# Substitutions in an antibody Fv directed at a bacterial lactoylglutathione lyase family enzyme

A loop histidine, flanked by two aspartates on one side and a methionine and proline on the other, marked the centre of the target site. The target was a bacterial catechol 2,3-dioxygenase-like lactoylglutathione lyase family enzyme, and the binder was an antibody Fv. All structures and outcomes described here were computed, and none was measured experimentally.

Target sequence: MLGNLDARPTLGVRDLAAARAFYEGKLGLSVKDDHMPGTVVYKAGQGELFVYESRFAGTNQATAASWNAGAELGAIVAGLRAKGVAFEHYELPGMRLEGDIHVGEGMRIAWFKDPDGNILALGAGG

Starting Fv: VH: QVQLQQSGADLVRPGASVKLSCTASGFTFTSYFIHWVKQRPEQGLEWIGRIYPRDGDTKYAPKFQDKATLTADTSSNTAYLQLSSLTSEDTAVYYCGRMDKTGSWGQGTTLTVSS VL: DIVMTQSQKLMSTSVGDRVSITCKASQIVDNLFAWYQQKPGQSPKPLIYLITLRATGVPDRFTGSGSGTDFTLTINNVQSDDLADYFCLQGFQWPRTFGAGTKLELK

In silico complex, binder last:
Amino acid sequence: MLGNLDARPTLGVRDLAAARAFYEGKLGLSVKDDHMPGTVVYKAGQGELFVYESRFAGTNQATAASWNAGAELGAIVAGLRAKGVAFEHYELPGMRLEGDIHVGEGMRIAWFKDPDGNILALGAGG
Amino acid sequence: QVQLQQSGADLVRPGASVKLSCTASGFTFTSYFIHWVKQRPEQGLEWIGRIYPRDGDTKYAPKFQDKATLTADTSSNTAYLQLSSLTSEDTAVYYCGRMDKTGSWGQGTTLTVSS
Amino acid sequence: DIVMTQSQKLMSTSVGDRVSITCKASQIVDNLFAWYQQKPGQSPKPLIYLITLRATGVPDRFTGSGSGTDFTLTINNVQSDDLADYFCLQGFQWPRTFGAGTKLELK
């Protein structure tokens, strides 16, 4: 039933102005729409990223959204670092760090957080 | 301070067109949607549409699709609502605004369509 | 279009009272629901957004609640400054649609 419908990642933030500075100013996302006060919709490839104000922002400890960066992963990580994005460094079985990128098991992946602690990921490979 | 200054009241004849203006100051005009809303004395608020000034992207309510045209001039930080083929049903107060939690709306423009 | 129905057109109350204004959506609107306040001679301004969040400068005696299709604005300890029209708004589906309004007046 849902398999033919587009899923839309949906993120809670505590302050939309701060979130817009991060997602637009640092991550380079383009605004697609607003639905109402306290919301913004970003273009995300062929899909959307929906961001809204919530007092529950930052309470989730799992990855909230990820992008498949492919061959551009290294360049994107470097660019985000230059804009002041701090990358997370995890000790994971079967993986080693090459700078900010976790490499192993046929995968390359970098994690970072938005201002409210939502965990975001950039990946390449399988 | 965020401000949206709307053009003054207008009296026009049926069949004419009118262009209402909404000039922004105190915020980055290209970064926020400008919404337009119609209010007639006997009813509440009707959403007309909105424009994103950076790229001119518009969205309209179906009932206004053939009545209203939204444009924006980023050099003057001004959004425009053009209404065509005016009838008495277009007599209303028209607001422009940002539909965010700050409540930044213009003061409204009264349009009267009378023969 | 999603129809927003405010069955209470006019409500009379007294200073200090608790008042509840209701709004029913013709279909589920998720949390994309807001209340707007319009005082005489003024433009509308947001009061409550995303069902429960107070807009800038709104006192805590205004509270929003509800889910799905049924939403309520509650005004505790009504003040004379609360004389206004109150409109609900859904942002779930284009076009954005408002309720017809509830006028609050004091006896």

The prefixes H: and L: denote the binder's heavy and light chains, and unprefixed residues belong to the target. Numbering is sequential along each chain and follows no antibody scheme. Each variant was compared with its template, the best design at that point.

## 1. L:L53->V + L:W94->F

L:L53->V + L:W94->F was predicted to diminish binding sharply, and the starting design remained the template. There, L:L53 in CDR-L2 rested against E53, and L:W94 in CDR-L3 against D33. The variant could not be placed reliably on the target. Shrinking both side chains may have removed support at separate parts of the site, but their effects could not be distinguished.

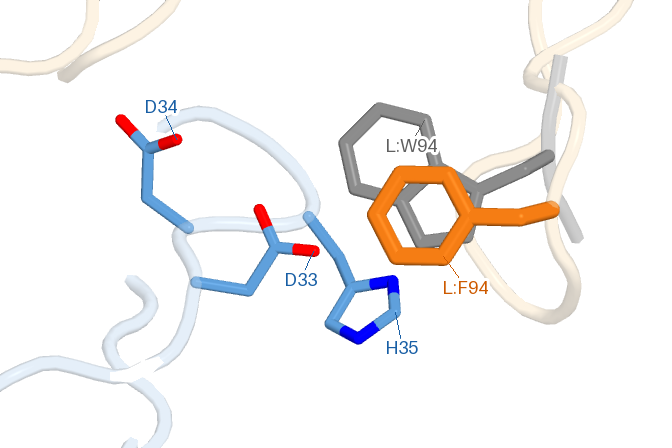
L:W94->F, with the old side chain in gray, the new one in orange and target residues D33, D34 and H35 in blue. In every panel, a dashed line is a polar contact in that particular model; the text counts only contacts that most of the models share.

## 2. L:T52->D + L:W94->Y

Predicted affinity was higher with L:T52->D + L:W94->Y, which became the template. In CDR-L2, L:T52 had made no persistent target contact, whereas aspartate formed a salt bridge with R55. L:Y94 preserved the packing against D33 and added a hydrogen bond to it, as suits a hydroxyl beside a carboxylate. Elsewhere, H:K101 gained a salt bridge with D15, and the L:G91 backbone lost its hydrogen bond to H35. Better polar complementarity plausibly explained the gain, although neither substitution was tested alone.

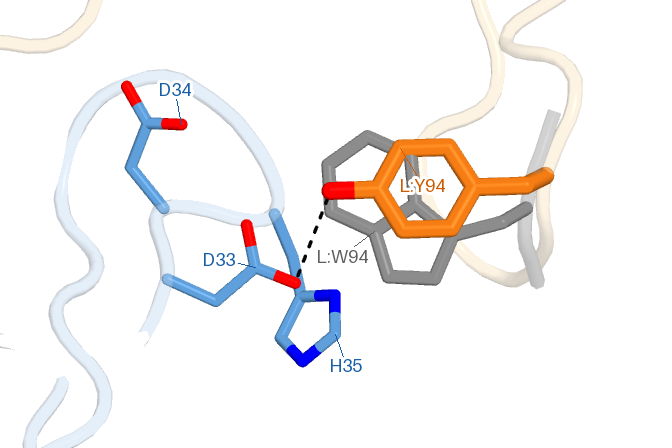
L:W94->Y beside target residues D33, D34 and H35.

## 3. L:N31->F

L:N31->F left predicted affinity about the same and was not retained. The CDR-L1 asparagine had only grazed M36 and Y52, while phenylalanine lay against the strand residues F50 and Y52. This added aromatic contact brought no evident benefit.

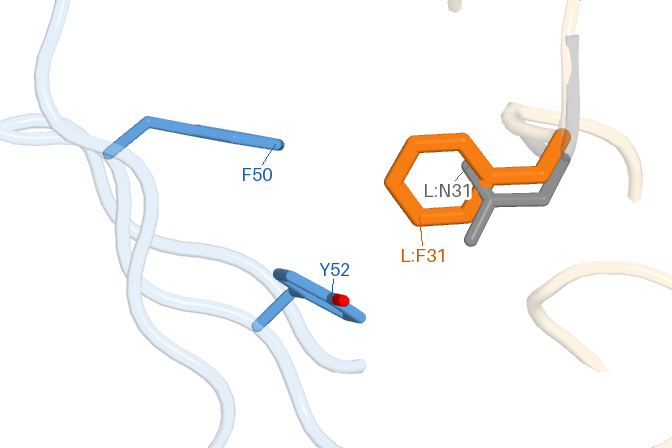
L:N31->F with target residues F50 and Y52.

## 4. H:M99->Y

H:M99->Y was predicted to boost binding and was carried forward. Methionine at this CDR-H3 position had scarcely reached M36 and P37, but tyrosine lay along D34, H35, M36 and P37. The broad ring probably fitted the central loop better in this template. Nearby, L:G91 regained its backbone hydrogen bond to H35, while L:L32 lost contact with M36 and L:R96 lost both its packing against H35 and its hydrogen bond to that residue's backbone.

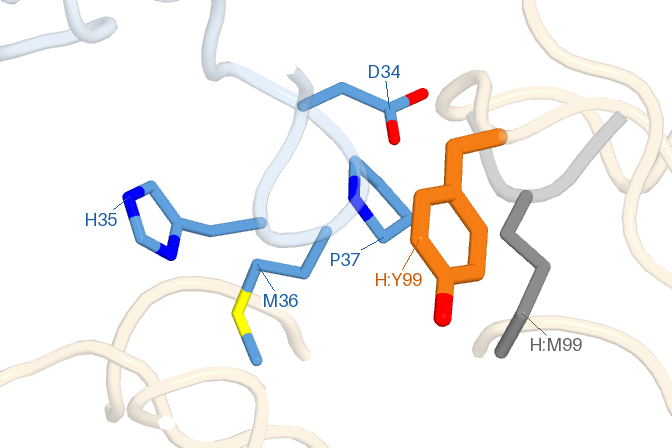
H:M99->Y alongside target residues D34, H35, M36 and P37.

## 5. L:L32->Y + L:L53->F

With L:L32->Y + L:L53->F, predicted affinity was lower, and the template was kept. In CDR-L1, L:Y32 extended the leucine's contact with H35 to T39 and F50. In CDR-L2, L:F53 added S54 to the existing contacts with E53 and R55. However, L:L50 lost its packing against T39 and Y52, suggesting that one or both rings gained contact at a neighbour's expense.

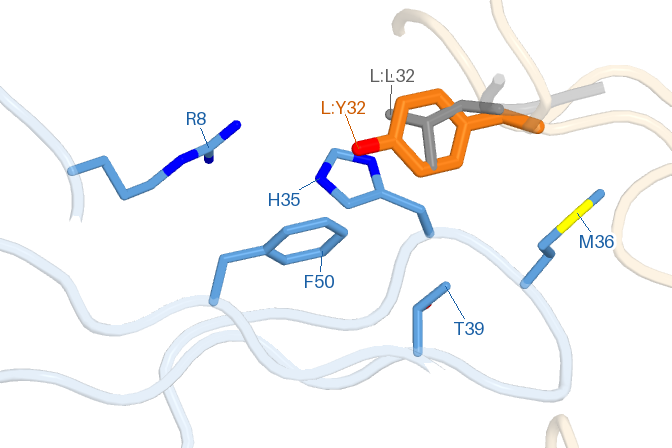
L:L32->Y with target residues R8, H35, M36, T39 and F50.

## 6. H:F33->R + L:L50->Y

H:F33->R + L:L50->Y gave a much lower predicted affinity and was discarded. In the template, H:F33 of CDR-H1 covered V31 through D34, and L:L50 of CDR-L2 nestled among M36, G38, T39, Y52 and E53. No dependable model of the variant complex emerged. Burying a charge at the first position or crowding the second could each have been responsible.

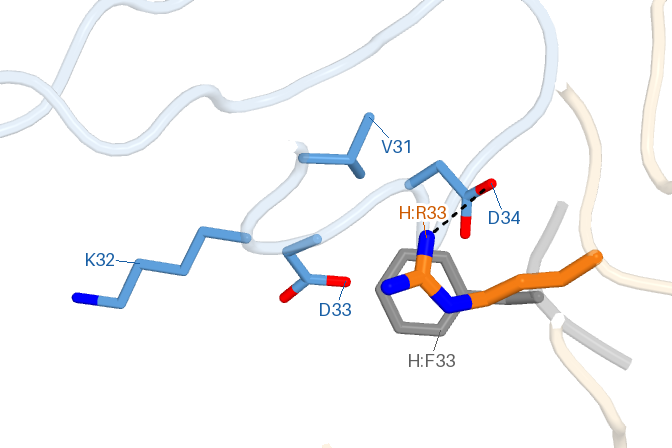
H:F33->R near target residues V31, K32, D33 and D34.

## 7. H:Y99->M + L:N31->I

H:Y99->M + L:N31->I was predicted to diminish binding, so the template stood. The tyrosine's packing along D34 through P37 gave way to marginal methionine contacts, while L:I31 settled against Y52, which asparagine had only brushed. H:K101, L:L89 and L:R96 gained contacts, but H:Y32 parted from R20, L:L50 parted from M36, and L:G91 lost its hydrogen bond to H35. A looser fit around the central loop was a possible cause, though the loss could not be assigned to either substitution.

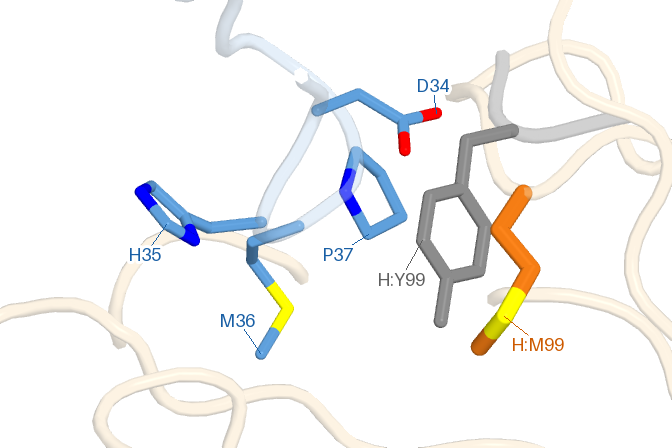
H:Y99->M with target residues D34, H35, M36 and P37.

## 8. H:D100->F

Predicted affinity was lower after H:D100->F, which was not adopted. Both side chains at this CDR-H3 position made only glancing contact with P37, so the contacts did not explain the result. Aspartate may have helped maintain the shape of the binder loop.

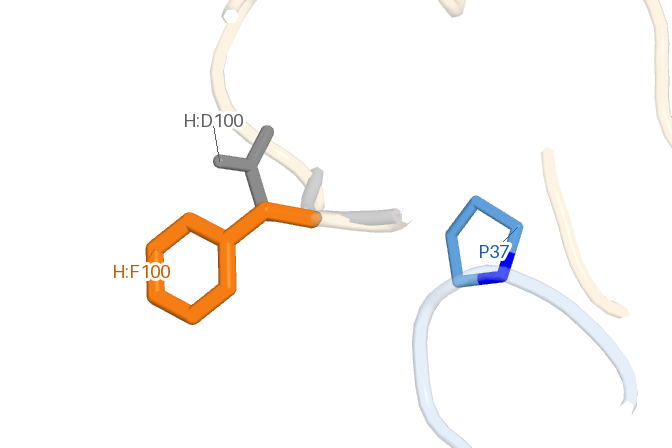
H:D100->F beside target residue P37.

## 9. H:F33->L + H:Y52->L

H:F33->L + H:Y52->L was predicted to boost binding, and this variant became the template. H:L33 kept the phenylalanine's contacts with D33 and D34 but gave up V31 and K32. In CDR-H2, H:L52 covered both V31 and K32, where tyrosine had met only V31. Elsewhere, L:L50 lost contact with Y52. The leucines thus divided the same target segment between them, perhaps fitting it more comfortably than the aromatic pair, but their individual contributions were unresolved.

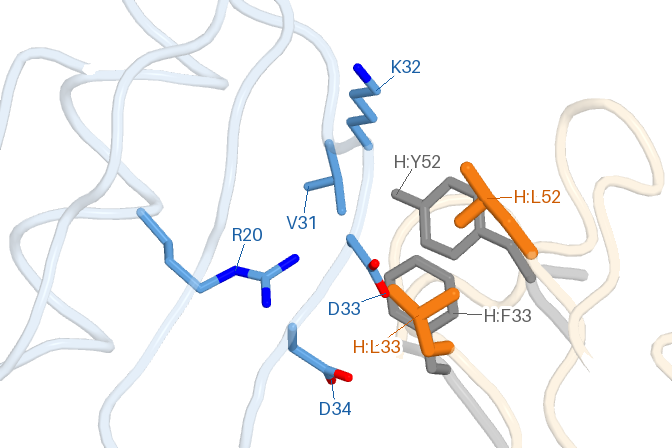
H:F33->L + H:Y52->L with target residues R20, V31, K32, D33 and D34.

## 10. H:Y99->M

On its own, H:Y99->M left predicted binding essentially unchanged, and tyrosine was retained. Methionine lacked the ring's contact with H35 but now sat against D34, M36 and P37, more closely than in earlier designs. The advantage of tyrosine therefore appeared to depend on the surrounding residues, possibly including the newly introduced leucines.

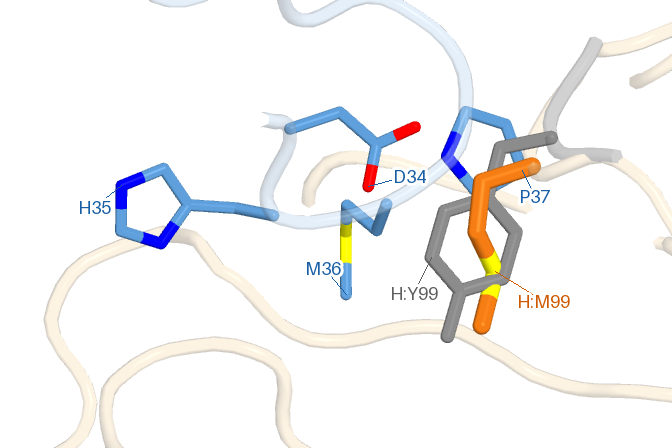
H:Y99->M next to target residues D34, H35, M36 and P37.

## 11. H:D100->I + L:L50->S

H:D100->I + L:L50->S lowered predicted affinity and was set aside. Isoleucine, like aspartate, merely skirted P37. L:L50 had fitted against M36, G38, T39 and E53, whereas serine hardly reached M36 and P37. New contacts of H:K101 with E53 and L:L32 with M36 did not compensate. Loss of the leucine's nonpolar surface was a likely contributor, but removing H:D100, already unfavorable in variant 8, may also have mattered.

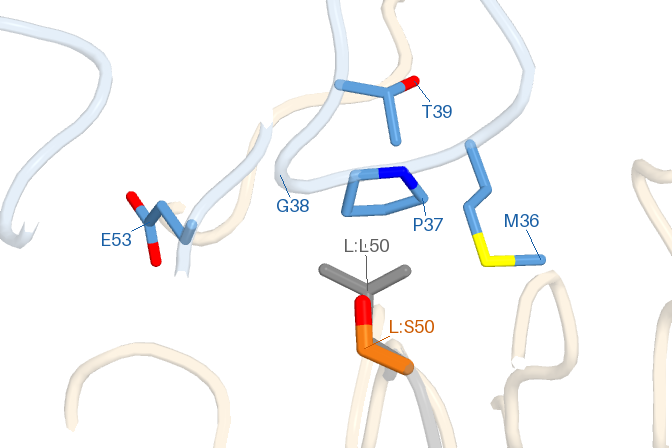
L:L50->S with target residues M36, P37, G38, T39 and E53.

## 12. H:Y32->F + L:R96->H

Predicted affinity was comparable with H:Y32->F + L:R96->H, and the template did not change. In CDR-H1, phenylalanine maintained the contact with R20, suggesting that the tyrosine hydroxyl was dispensable. In CDR-L3, the arginine's hydrogen bond to the D34 backbone was exchanged for histidine packing against H35, and H:D55 gained a salt bridge with K43 elsewhere. These changes may have offset one another.

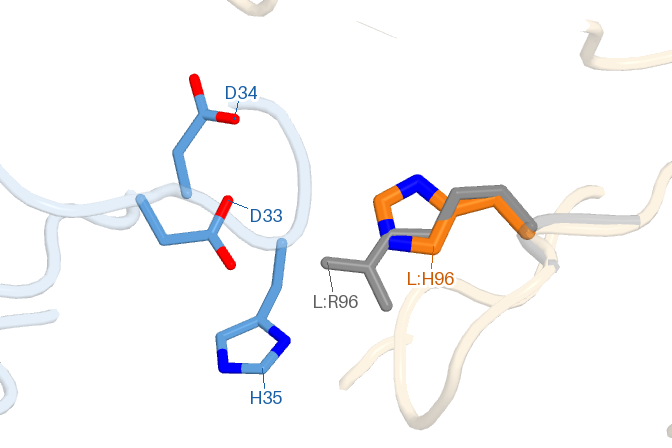
L:R96->H near target residues D33, D34 and H35.

## 13. H:L33->R

H:L33->R was predicted to diminish binding severely and was rejected. Leucine had lain against D33 and D34, but the arginine variant yielded no reliable bound arrangement. Those aspartates were already engaged by H:R50, which paired with D33, and H:H35, which hydrogen-bonded to D34. Another long, positively charged side chain may therefore have caused crowding or repulsion despite the acidic surface. Arginine at this position could also have been enough to explain variant 6.

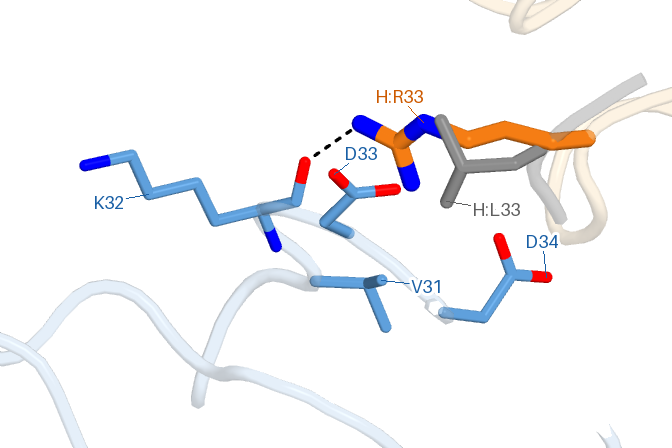
H:L33->R with target residues V31, K32, D33 and D34.

## 14. H:Y32->D + L:G91->L

Predicted affinity was far lower with H:Y32->D + L:G91->L, and neither substitution was kept. In the template, H:Y32 leaned against R20, and the backbone of L:G91 in CDR-L3 hydrogen-bonded to H35. The variant's placement was too uncertain to assign contacts. Leucine may not have fitted where glycine allowed a close approach, or aspartate may have been a poor replacement for the ring despite its charge complementing R20.

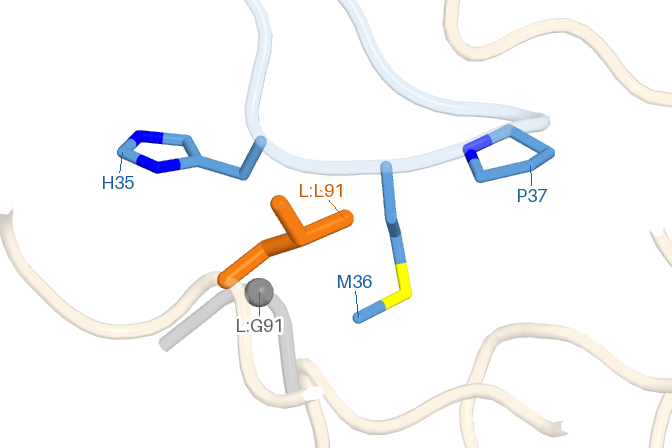
L:G91->L beside target residues H35, M36 and P37.

## Final design and preferences of the site

Variant 9 was the best design overall, with a predicted affinity far higher than that of the starting Fv and a confidently modelled interface. It carried H:F33->L + H:Y52->L + H:M99->Y + L:T52->D + L:W94->Y.

Final Fv: VH: QVQLQQSGADLVRPGASVKLSCTASGFTFTSYLIHWVKQRPEQGLEWIGRILPRDGDTKYAPKFQDKATLTADTSSNTAYLQLSSLTSEDTAVYYCGRYDKTGSWGQGTTLTVSS VL: DIVMTQSQKLMSTSVGDRVSITCKASQIVDNLFAWYQQKPGQSPKPLIYLIDLRATGVPDRFTGSGSGTDFTLTINNVQSDDLADYFCLQGFQYPRTFGAGTKLELK

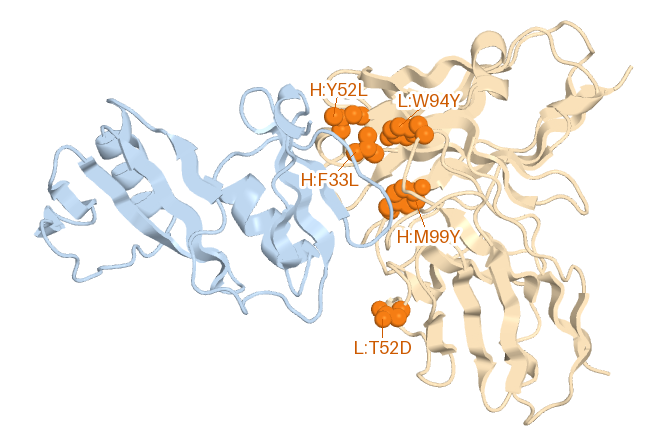
The whole final complex, with the target in pale blue, the binder in pale orange and side chains differing from the start as orange spheres.

The predictions favored polar partners for the site's charged residues. H:R50 and the hydroxyl-bearing L:Y94 served D33, H:H35 served D34, H:K101 and L:Y49 served E53, and the acidic L:D52 served R55. Between these, they favored medium-sized nonpolar side chains, with H:L33 and H:L52 along V31 through D34 and L:L50 against M36, G38, T39 and E53. The central loop was well matched by H:Y99, or equally by methionine in the final background, and by L:G91 with its backbone close to H35. An aromatic ring at H:32 suited R20.

The clearest things to avoid were arginine at H:33 and phenylalanine in place of H:D100, each of which lowered predicted affinity on its own. Paired substitutions also cautioned, less specifically, against enlarging L:G91 or L:L32, resizing L:L50 or L:L53, and placing aspartate at H:32 or phenylalanine at L:94. Extra aromatic contact with F50 offered no predicted advantage over a close fit around the loop from D33 to P37.